# A nanobody against a DUF6538 protein

The target is a DUF6538 domain-containing protein from Hyphomicrobiales, possibly just one domain of it. Its site consists of helices and adjoining loops, mixing hydrophobic side chains with acidic and other polar ones.

Target sequence: MARHPRLYRRGATYYHRAAVPVDIQDTYPKTEETFSLRTSDFQEAKRRVRVAAVEVDQKFEAHRQSILKANGPMLGELNNEQLNLIEKVYYAHLLDEDDETRATGFYDPDDVLPEAPVLSFEENAESTGSQDELIRHNHARGKVLPFFMNEALEVLTWEGVELRVKPSSPSITIAAKVLQKATIRANQAIAKRNEGDIVETP

Starting nanobody: QVQLQESGGGLVQAGGSLRLSCAGSGRTSSIYAVAWFRQAPGKEREFVSSISWLDGSTVYRDSVKGRFTIARDNAANAVYLQMNSLKPEDTAVYYCAAQVTPSGFRYWGQGTQVTVSS

Modelled complex:
């Protein structure tokens, strides 16, 4: 039984060395996790190898989870908690995008000449409004725009969502309607921001 | 992030044609629309044409209707502006821009010069 697991000396330098566990060997990109601990001092190497071992074990576990997630069963439907999550994540994403736009700034002909073309404040508000009108029109009629069908498939893969849903599931259409709803809500918040009201990104 | 690169500009005689290209990279699946704008020296930037990812509809400034055509090429991840029957007043730097809802046209290319001589 090794007194200091994974601790390996090569020349004057100490290394972390661990074979990849058998259950993930076939899919892991390396046969082992071996790297310098960047020290020749044995006592320091002992401290560093314990930290390195935890980090490497976390890499192995992350790889296991990714394989299970990729090969696990697909959901037949989404429940209300999952749909609420999708709505909240998408709404916050849209308000984050608006935050970025306001941080970049708007063209103002009374100020310094623009270094690059941007929309004026009024042009930006008008452009957002025309897209919002189309989305509202379809949503009120129970119709899903093809854009939101595709967007639902993308959002399901986002970090913080990560839901595998059968392509044939009726929940894909339901999720798309939830994204349309979230967009309409975001556009209302943006309209208030355009009037000078403070609306925080959740 | 979305990154846009225009190409296809140049010098052409009145009545001639040019085809501008706007190549996109990055997170292009989240784009609501792509539009072309233009700006002549000393003038304000003006809208030229747009194509929507929401329903595929196109919009044209009145002065270019029938002469310009905007189209999407998903295989090339690009948007094209075909400009026919060019006039000296079409002379400008042409920019493509991407709209990410709800923020309007946040991402812009660096522009391509179009010069139409008499």
């Amino acid at each position: 039984m090794a007194r200091h697991p994974r601790l390996y000396r090569r020349g004057a330098t100490y290394y972390h060395r661990a074979a990849v566990p058998v259950d993930i060997q076939d899919t892991y990109p390396k046969t082992e996790e071996t790297f310098s601990l960047r020290t020749s001092d044995f006592q320091e190497a002992k401290r560093r190898v314990r930290v390195a071992a935890v980090e490497v074990d976390q890499k192995f576990e992350a790889h296991r989870q990714s394989i299970l997630k990729a090969n696990g069963p697909m959901l037949g439907e989404l429940n209300n908690e999952q749909l609420n999550l999708i709505e909240k994540v998408y709404y916050a994403h849209l308000l984050d995008e608006d935050d970025e736009t306001r941080a970049t700034g708007f063209y103002d002909p009374d100020d310094v000449l623009p270094e690059a073309p941007v929309l004026s404040f009024e042009e930006n508000a008008e452009s957002t409004g025309s897209q919002d009108e189309l989305i509202r029109h379809n949503h009120a009629r129970g119709k899903v725009l093809p854009f939101f069908m595709n967007e639902a498939l993308e959002v399901l893969t986002w970090e913080g969502v990560e839901l595998r849903v059968k392509p044939s599931s009726p929940s894909i259409t339901i999720a798309a309607k939830v994204l349309q709803k979230a967009t309409i809500r975001a556009n209302q918040a943006i309209a208030k921001r355009n009037e000078g009201d403070i609306v925080e990104t959740p | 992030q979305v990154q846009l690169q225009e190409s296809g500009g140049g010098l052409v005689q009145a009545g001639g044609s040019l085809r501008l290209s706007c190549a996109g990279s990055g997170r292009t699946s989240s784009i609501y629309a792509v539009a072309w704008f233009r700006q002549a020296p000393g003038k304000e930037r003006e809208f030229v044409s747009s194509i929507s990812w929401l329903d595929g509809s196109t919009v044209y400034r009145d002065s270019v209707k029938g002469r310009f055509t905007i189209a999407r090429d998903n295989a090339a991840n690009a948007v094209y502006l075909q400009m026919n029957s060019l006039k000296p007043e079409d002379t400008a730097v042409y920019y493509c821009a991407a709209q990410v809802t709800p923020s309007g046209f946040r991402y812009w290319g660096q522009g391509t010069q179009v010069t139409v001589s008499s």

Numbering runs sequentially along each chain, without an antibody scheme. All structures and outcomes here are computed, not measured. Each round tests one binder swap against the incumbent, the best design so far, which stays unless beaten.

## Round 1: aspartate 55 to methionine

Per the model, swapping aspartate 55 to methionine probably impairs recognition severely. In CDR2, Asp55 rests against target Leu134. Methionine might seem a natural partner for leucine, yet no reliable complex emerges, and that contact does not explain why.

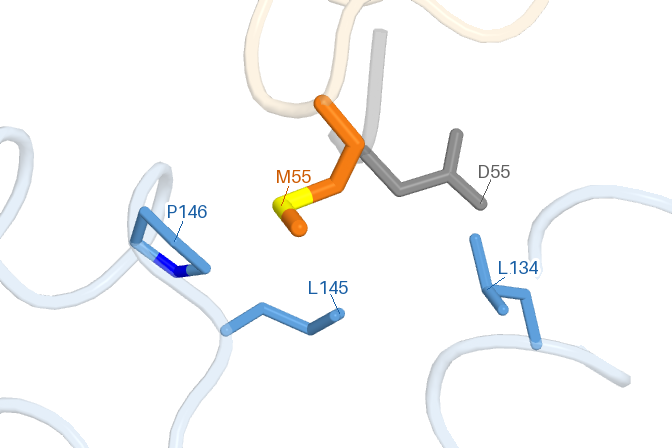
Aspartate 55 to methionine, overlaid on the earlier pose near target Leu134, with the old side chain gray, the new orange and target residues blue. In every panel, a dashed line is a polar contact in that particular model; a bond that most other predictions lack is treated as absent in the text.

## Round 2: tyrosine 32 to phenylalanine

Following tyrosine 32 to phenylalanine, the complex is predicted to be about equally stable. This CDR1 ring keeps target Phe147 and adds Leu94, Gln131 and Thr183, suggesting that the hydroxyl is dispensable. With no clear gain, tyrosine stays.

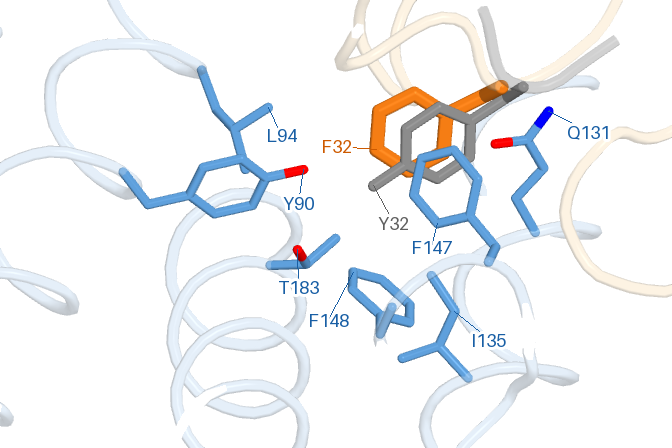
Tyrosine 32 to phenylalanine, with target Leu94, Gln131, Phe147 and Thr183.

## Round 3: leucine 54 to methionine

With leucine 54 changed to methionine, modelled engagement is worse than the incumbent's. Leu54, in CDR2, nestles among target Gln131, Leu134, Ile135 and Phe147. Methionine trades Gln131 for Phe148; its flexible chain may fit this largely hydrophobic patch less snugly than branched leucine.

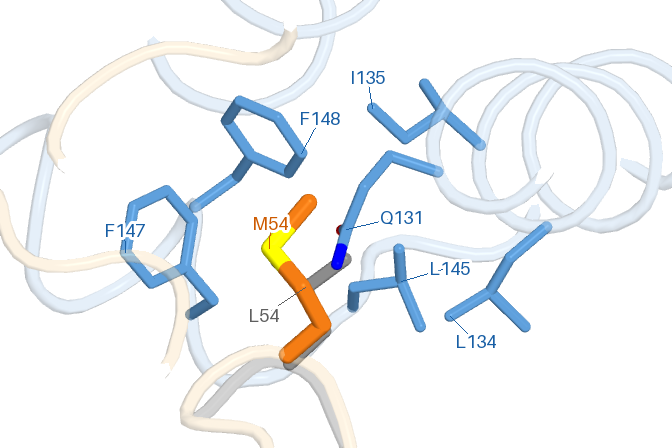
Leucine 54 to methionine, with target Gln131, Leu134, Ile135, Phe147 and Phe148.

## Round 4: serine 103 to arginine

Swapping serine 103 to arginine probably impairs recognition, per the model. In CDR3, Ser103 hydrogen-bonds to target Thr101 and the backbone of target Glu97. Arginine forfeits these bonds and lies against target Asp98 and Ile190, suggesting that a short hydroxyl suits this spot better than a long cation.

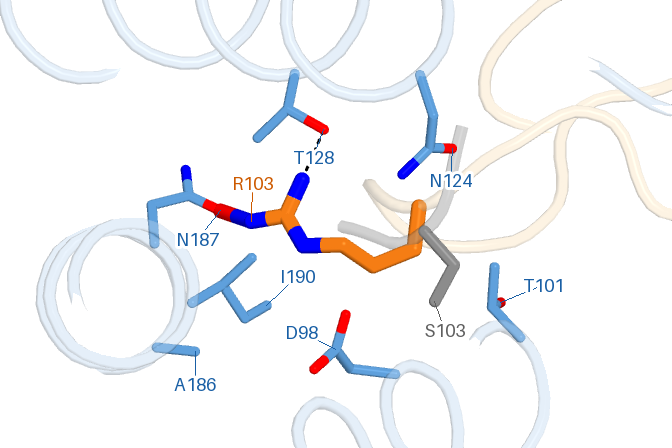
Serine 103 to arginine, with target Asp98, Thr101 and Ile190.

## Round 5: proline 102 to tyrosine

Following proline 102 to tyrosine, the computed complex is less stable. Pro102, in CDR3, touches target Leu94 and Ile190, and its backbone bonds to Thr128. Tyrosine leaves those hydrophobic partners and hydrogen-bonds to the target backbone at Thr128, Gln131 and Asp132. These bonds perhaps cannot repay the loss of proline's compactness and rigidity.

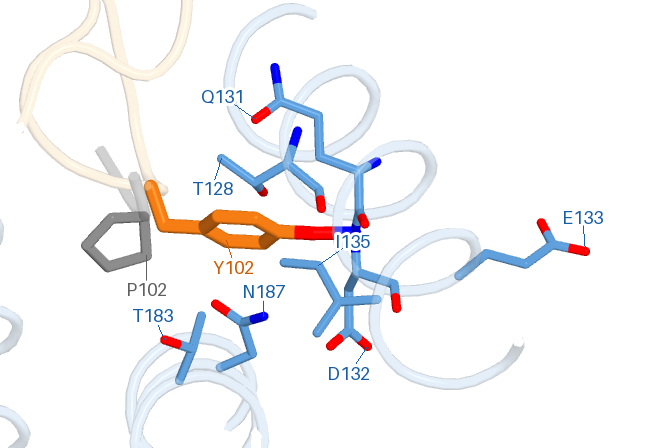
Proline 102 to tyrosine, with target Thr128, Gln131 and Asp132.

## Round 6: arginine 27 to serine

With arginine 27 changed to serine, the target is predicted to be engaged less well. Arg27, in CDR1, only grazes target His93, and serine finds no lasting partner. So faint a contact explains little, though removing positive charge near an acidic surface may matter.

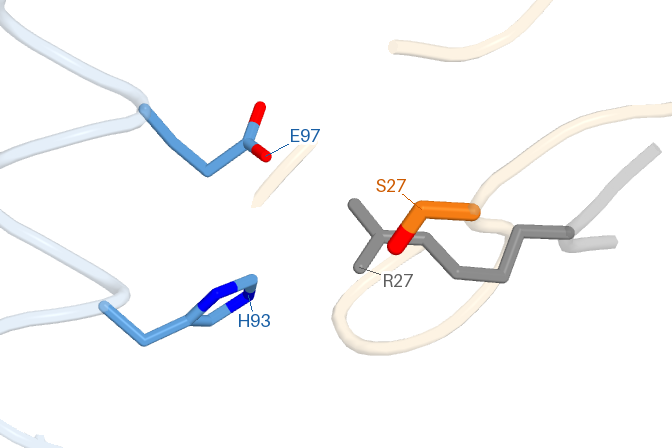
Arginine 27 to serine, with target His93 and Glu97.

## Round 7: leucine 54 to proline

Per the model, leucine 54 to proline probably impairs recognition greatly. No credible pose remains. Proline has less reach toward target Leu134, Ile135 and Phe147 and may distort CDR2. Together with methionine's result, this suggests that the patch selects for shape as well as hydrophobicity.

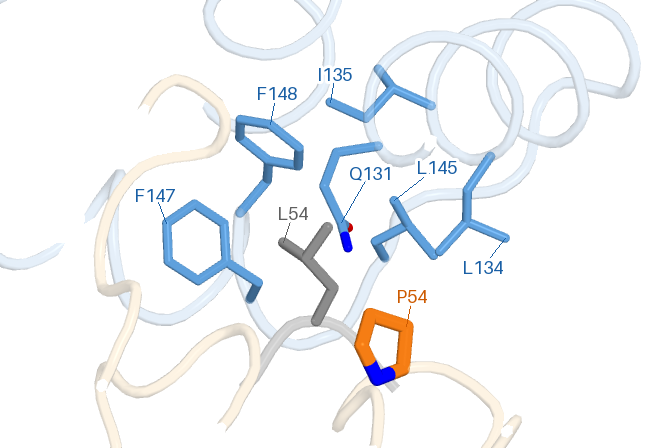
Leucine 54 to proline, with target Leu134, Ile135 and Phe147.

## Round 8: tyrosine 32 to leucine

Following tyrosine 32 to leucine, predicted stability falls. Leucine still meets target Phe147, but since phenylalanine is tolerated here, a flat aromatic face probably serves better than an aliphatic one.

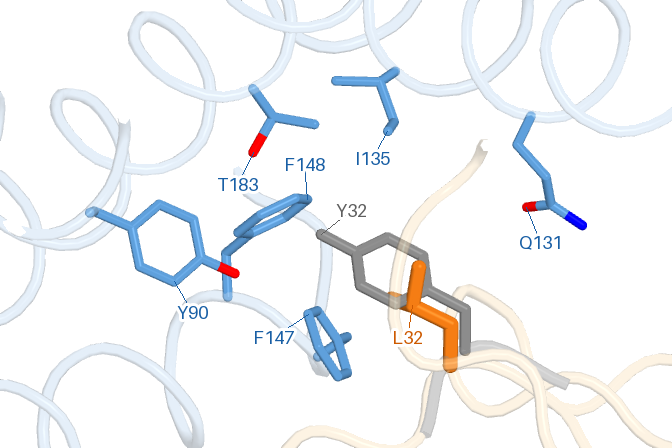
Tyrosine 32 to leucine, with target Phe147.

## Round 9: glycine 104 to tyrosine

With glycine 104 changed to tyrosine, modelled engagement falls below the incumbent's. The backbone of Gly104, in CDR3, hydrogen-bonds to target Asn124. Tyrosine instead presses against target Asp98, Thr101 and Phe106, the nanobody shifts, and binder Arg106 loses target Thr101. The ring may be too bulky for the original arrangement.

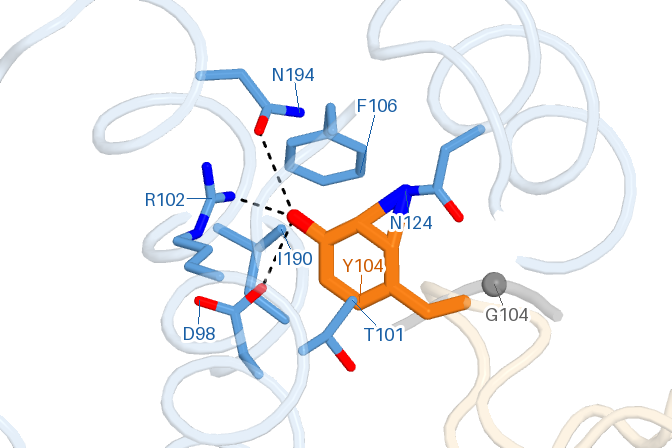
Glycine 104 to tyrosine, with target Asp98, Thr101, Phe106 and Asn124.

## Round 10: arginine 106 to aspartate

The model suggests that arginine 106 to aspartate badly impairs recognition. Arg106, in CDR3, forms salt bridges with target Glu97 and Glu100. The variant cannot be placed reliably, plausibly because like charges now repel.

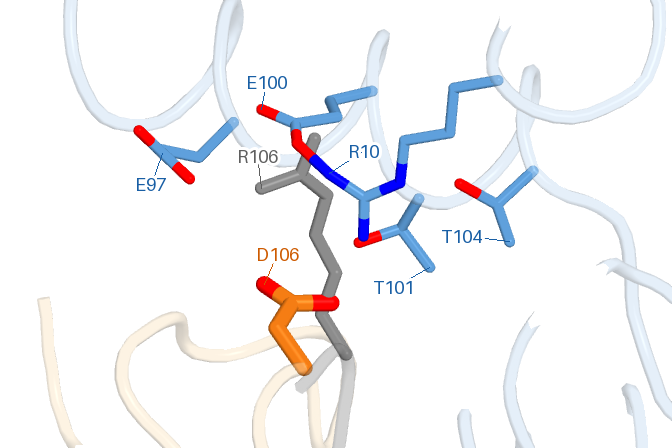
Arginine 106 to aspartate, with target Glu97 and Glu100.

## Round 11: phenylalanine 105 to lysine

Following phenylalanine 105 to lysine, the complex is predicted to be more stable, and this design becomes the incumbent. Phe105, in CDR3, lies on target Leu119, whereas lysine just brushes target Glu100 and Thr101.

The nanobody also repositions. Binder Glu44 gains target Tyr107, binder Leu54 gains target Leu145 and Phe148, and binder Arg106 now meets target Leu119 and Asn124. Hydrogen bonds from binder Gln99, Pro102 and Gly104 disappear. The benefit may come from the new pose and from positive charge near an acidic helix.

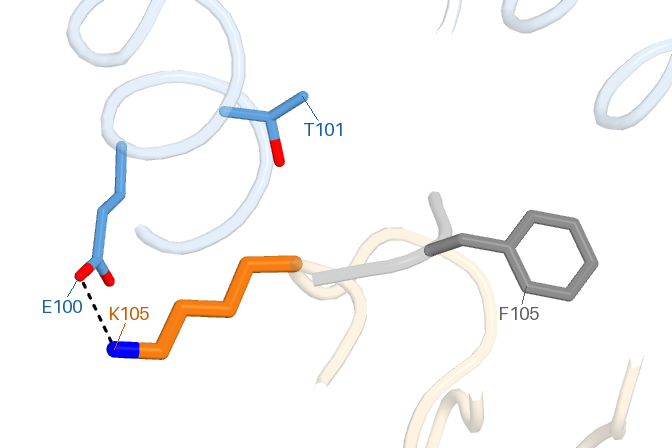
Phenylalanine 105 to lysine, with the old binder overlaid on the new pose beside target Glu100 and Thr101.

## Round 12: arginine 106 to glutamine

With arginine 106 changed to glutamine, computed engagement is poorer than that of the Lys105 incumbent. Glutamine keeps target Leu119 but loses the hydrogen bond to Asn124, while binder Ser103 lets go of target Leu94. Arginine's reach and charge may both count.

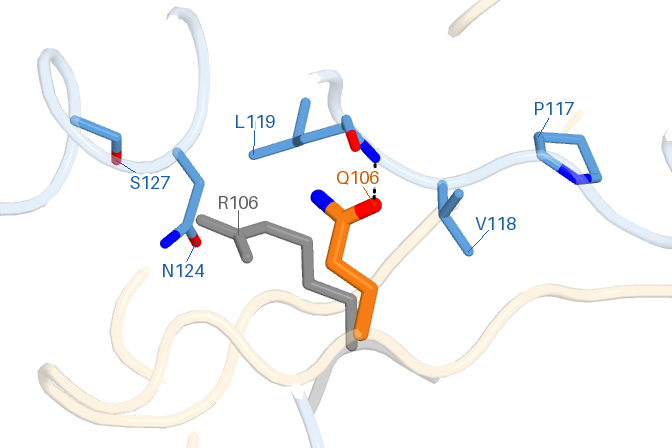
Arginine 106 to glutamine, with target Leu119 and Asn124.

## Round 13: threonine 101 to lysine

Per the model, threonine 101 to lysine probably impairs recognition severely. Binder Thr101, in CDR3, sits against target Glu97 and hydrogen-bonds to it. Despite its complementary charge, lysine yields no dependable pose, perhaps because it cannot reproduce that close hydroxyl bond.

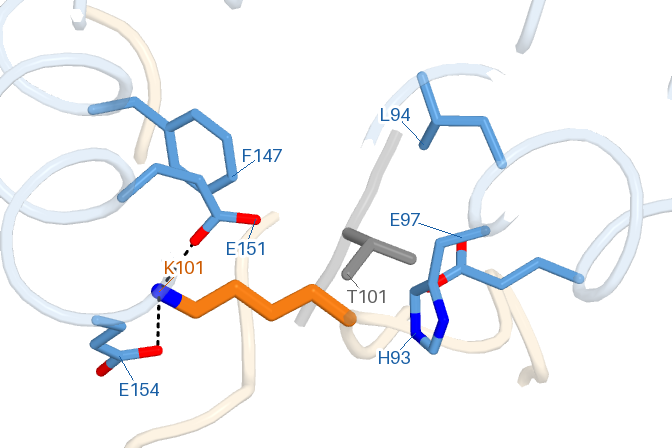
Threonine 101 to lysine, with target Leu94 and Glu97.

## Round 14: arginine 106 to aspartate

Following arginine 106 to aspartate, now alongside Lys105, the modelled complex is far less stable and has no settled pose. Short, anionic aspartate seems ill suited to replace arginine at target Leu119 and Asn124. It fares worse than neutral glutamine, consistent with a penalty for negative charge.

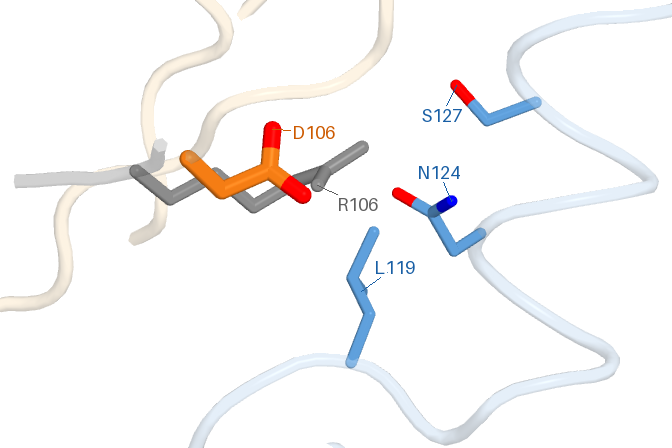
Arginine 106 to aspartate, with target Leu119, Asn124 and Ser127.

## Round 15: threonine 101 to valine

With threonine 101 changed to valine, predicted engagement is far worse than the incumbent's. No trustworthy complex forms. Valine keeps threonine's shape but replaces its hydroxyl with a methyl, which points to the bond with target Glu97 as important.

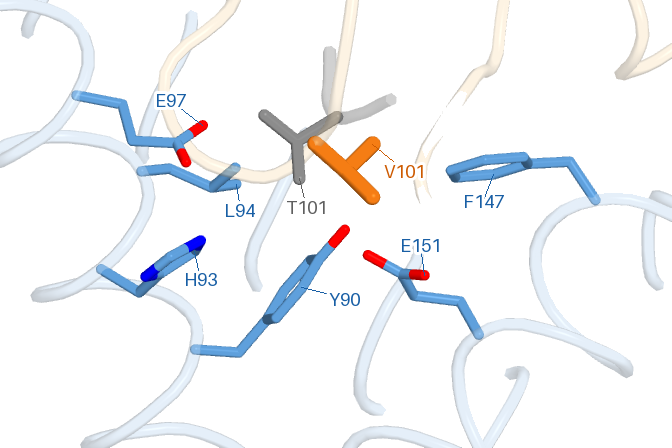
Threonine 101 to valine, overlaid on the earlier pose near target Leu94 and Glu97.

## Round 16: valine 34 to methionine

Per the model, valine 34 to methionine probably enhances recognition greatly, and the swap is carried forward. Neither residue holds a contact with the target. Elsewhere, binder Ser52 gains a hydrogen bond to target Gln131, and binder Thr101 and Ser103 settle against target Leu94 and Glu97, respectively. Binder Arg45 releases target Val118, and binder Ser103 loses its bond to the target's Leu94 backbone. This CDR1 position usually faces the nanobody's core, so methionine may act indirectly by adjusting the loops.

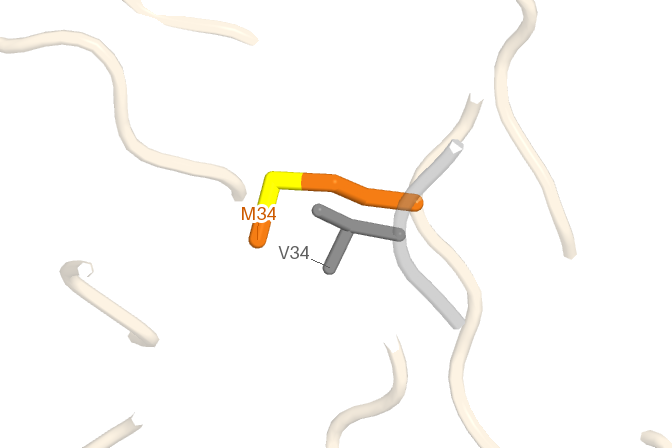
Valine 34 to methionine, with no target residue near enough to draw.

## Round 17: isoleucine 31 to phenylalanine

Following isoleucine 31 to phenylalanine, the predicted complex is much less stable than the Met34 incumbent's. Both side chains merely skim target Phe147 from CDR1. Binder Arg27, Ser30 and Tyr32 gain polar links to target Glu151, Asn150 and Gln131, but binder Ser29 and Ser52 lose theirs to target Glu154 and Gln131, and binder Thr101 leaves target Leu94. The ring may unsettle the loops, though these exchanges hardly explain so large a drop.

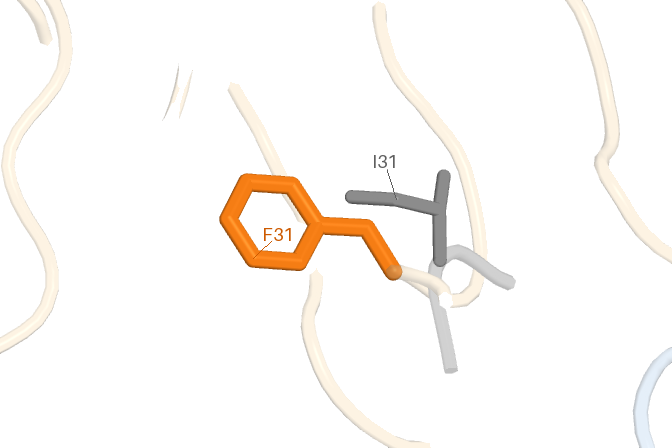
Isoleucine 31 to phenylalanine, with no target residue near enough to draw.

## Round 18: tyrosine 32 to lysine

With tyrosine 32 changed to lysine, modelled engagement is far poorer. Tyr32 rests on target Gln131 and Phe147, whereas the lysine variant finds no convincing pose. Like leucine, lysine lacks a ring, and it probably also brings charge into a hydrophobic setting.

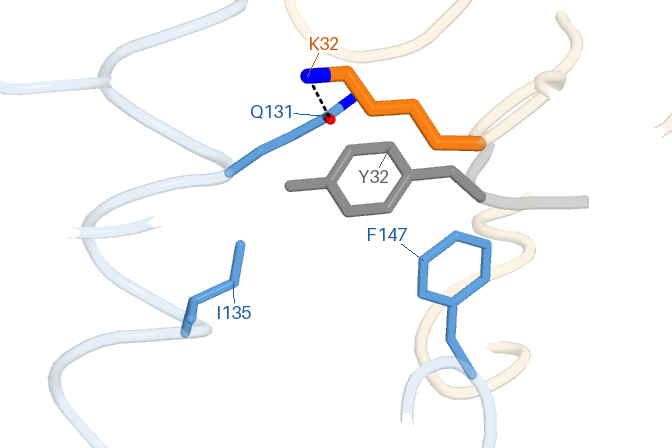
Tyrosine 32 to lysine, with target Gln131, Ile135 and Phe147.

## The resulting design

The best design combines phenylalanine 105 to lysine with valine 34 to methionine. It is predicted to bind far better than the starting nanobody, with a confidently modelled interface.

Final nanobody: QVQLQESGGGLVQAGGSLRLSCAGSGRTSSIYAMAWFRQAPGKEREFVSSISWLDGSTVYRDSVKGRFTIARDNAANAVYLQMNSLKPEDTAVYYCAAQVTPSGKRYWGQGTQVTVSS

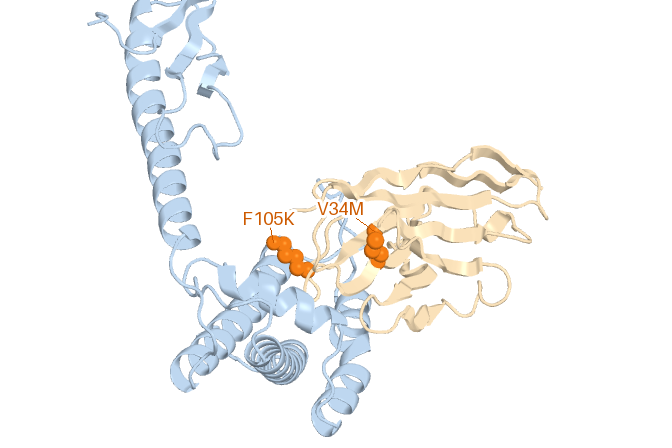
The final complex, with the target pale blue, the binder pale orange and the changed side chains as orange spheres.

## What the target wants

Around target Phe147, the predictions favor an aromatic ring at binder position 32, leucine at 54 and compact proline at 102, with Asp55 retained beside target Leu134.

At the acidic helix, they favor small hydroxyl side chains at binder positions 101 and 103, both bonding to target Glu97, and lysine at 105, which in the final model forms a salt bridge with target Glu100. Arginine is preferred at binder position 106, where it ends up against target Leu119 and bonded to Ser127. Framework residues Phe37, Arg45 and Trp108 also cover target Leu119, although no swap tests them. Behind the interface, methionine is favored at binder position 34.

The predictions disfavor negative charge at binder position 106, bulky rings at 31, 102 and 104, long cations at 32, 101 and 103, and loss of Arg27 or the hydroxyl at 101. Positive charge appears to help only where it fits, and extra contacts alone do not ensure better predicted binding.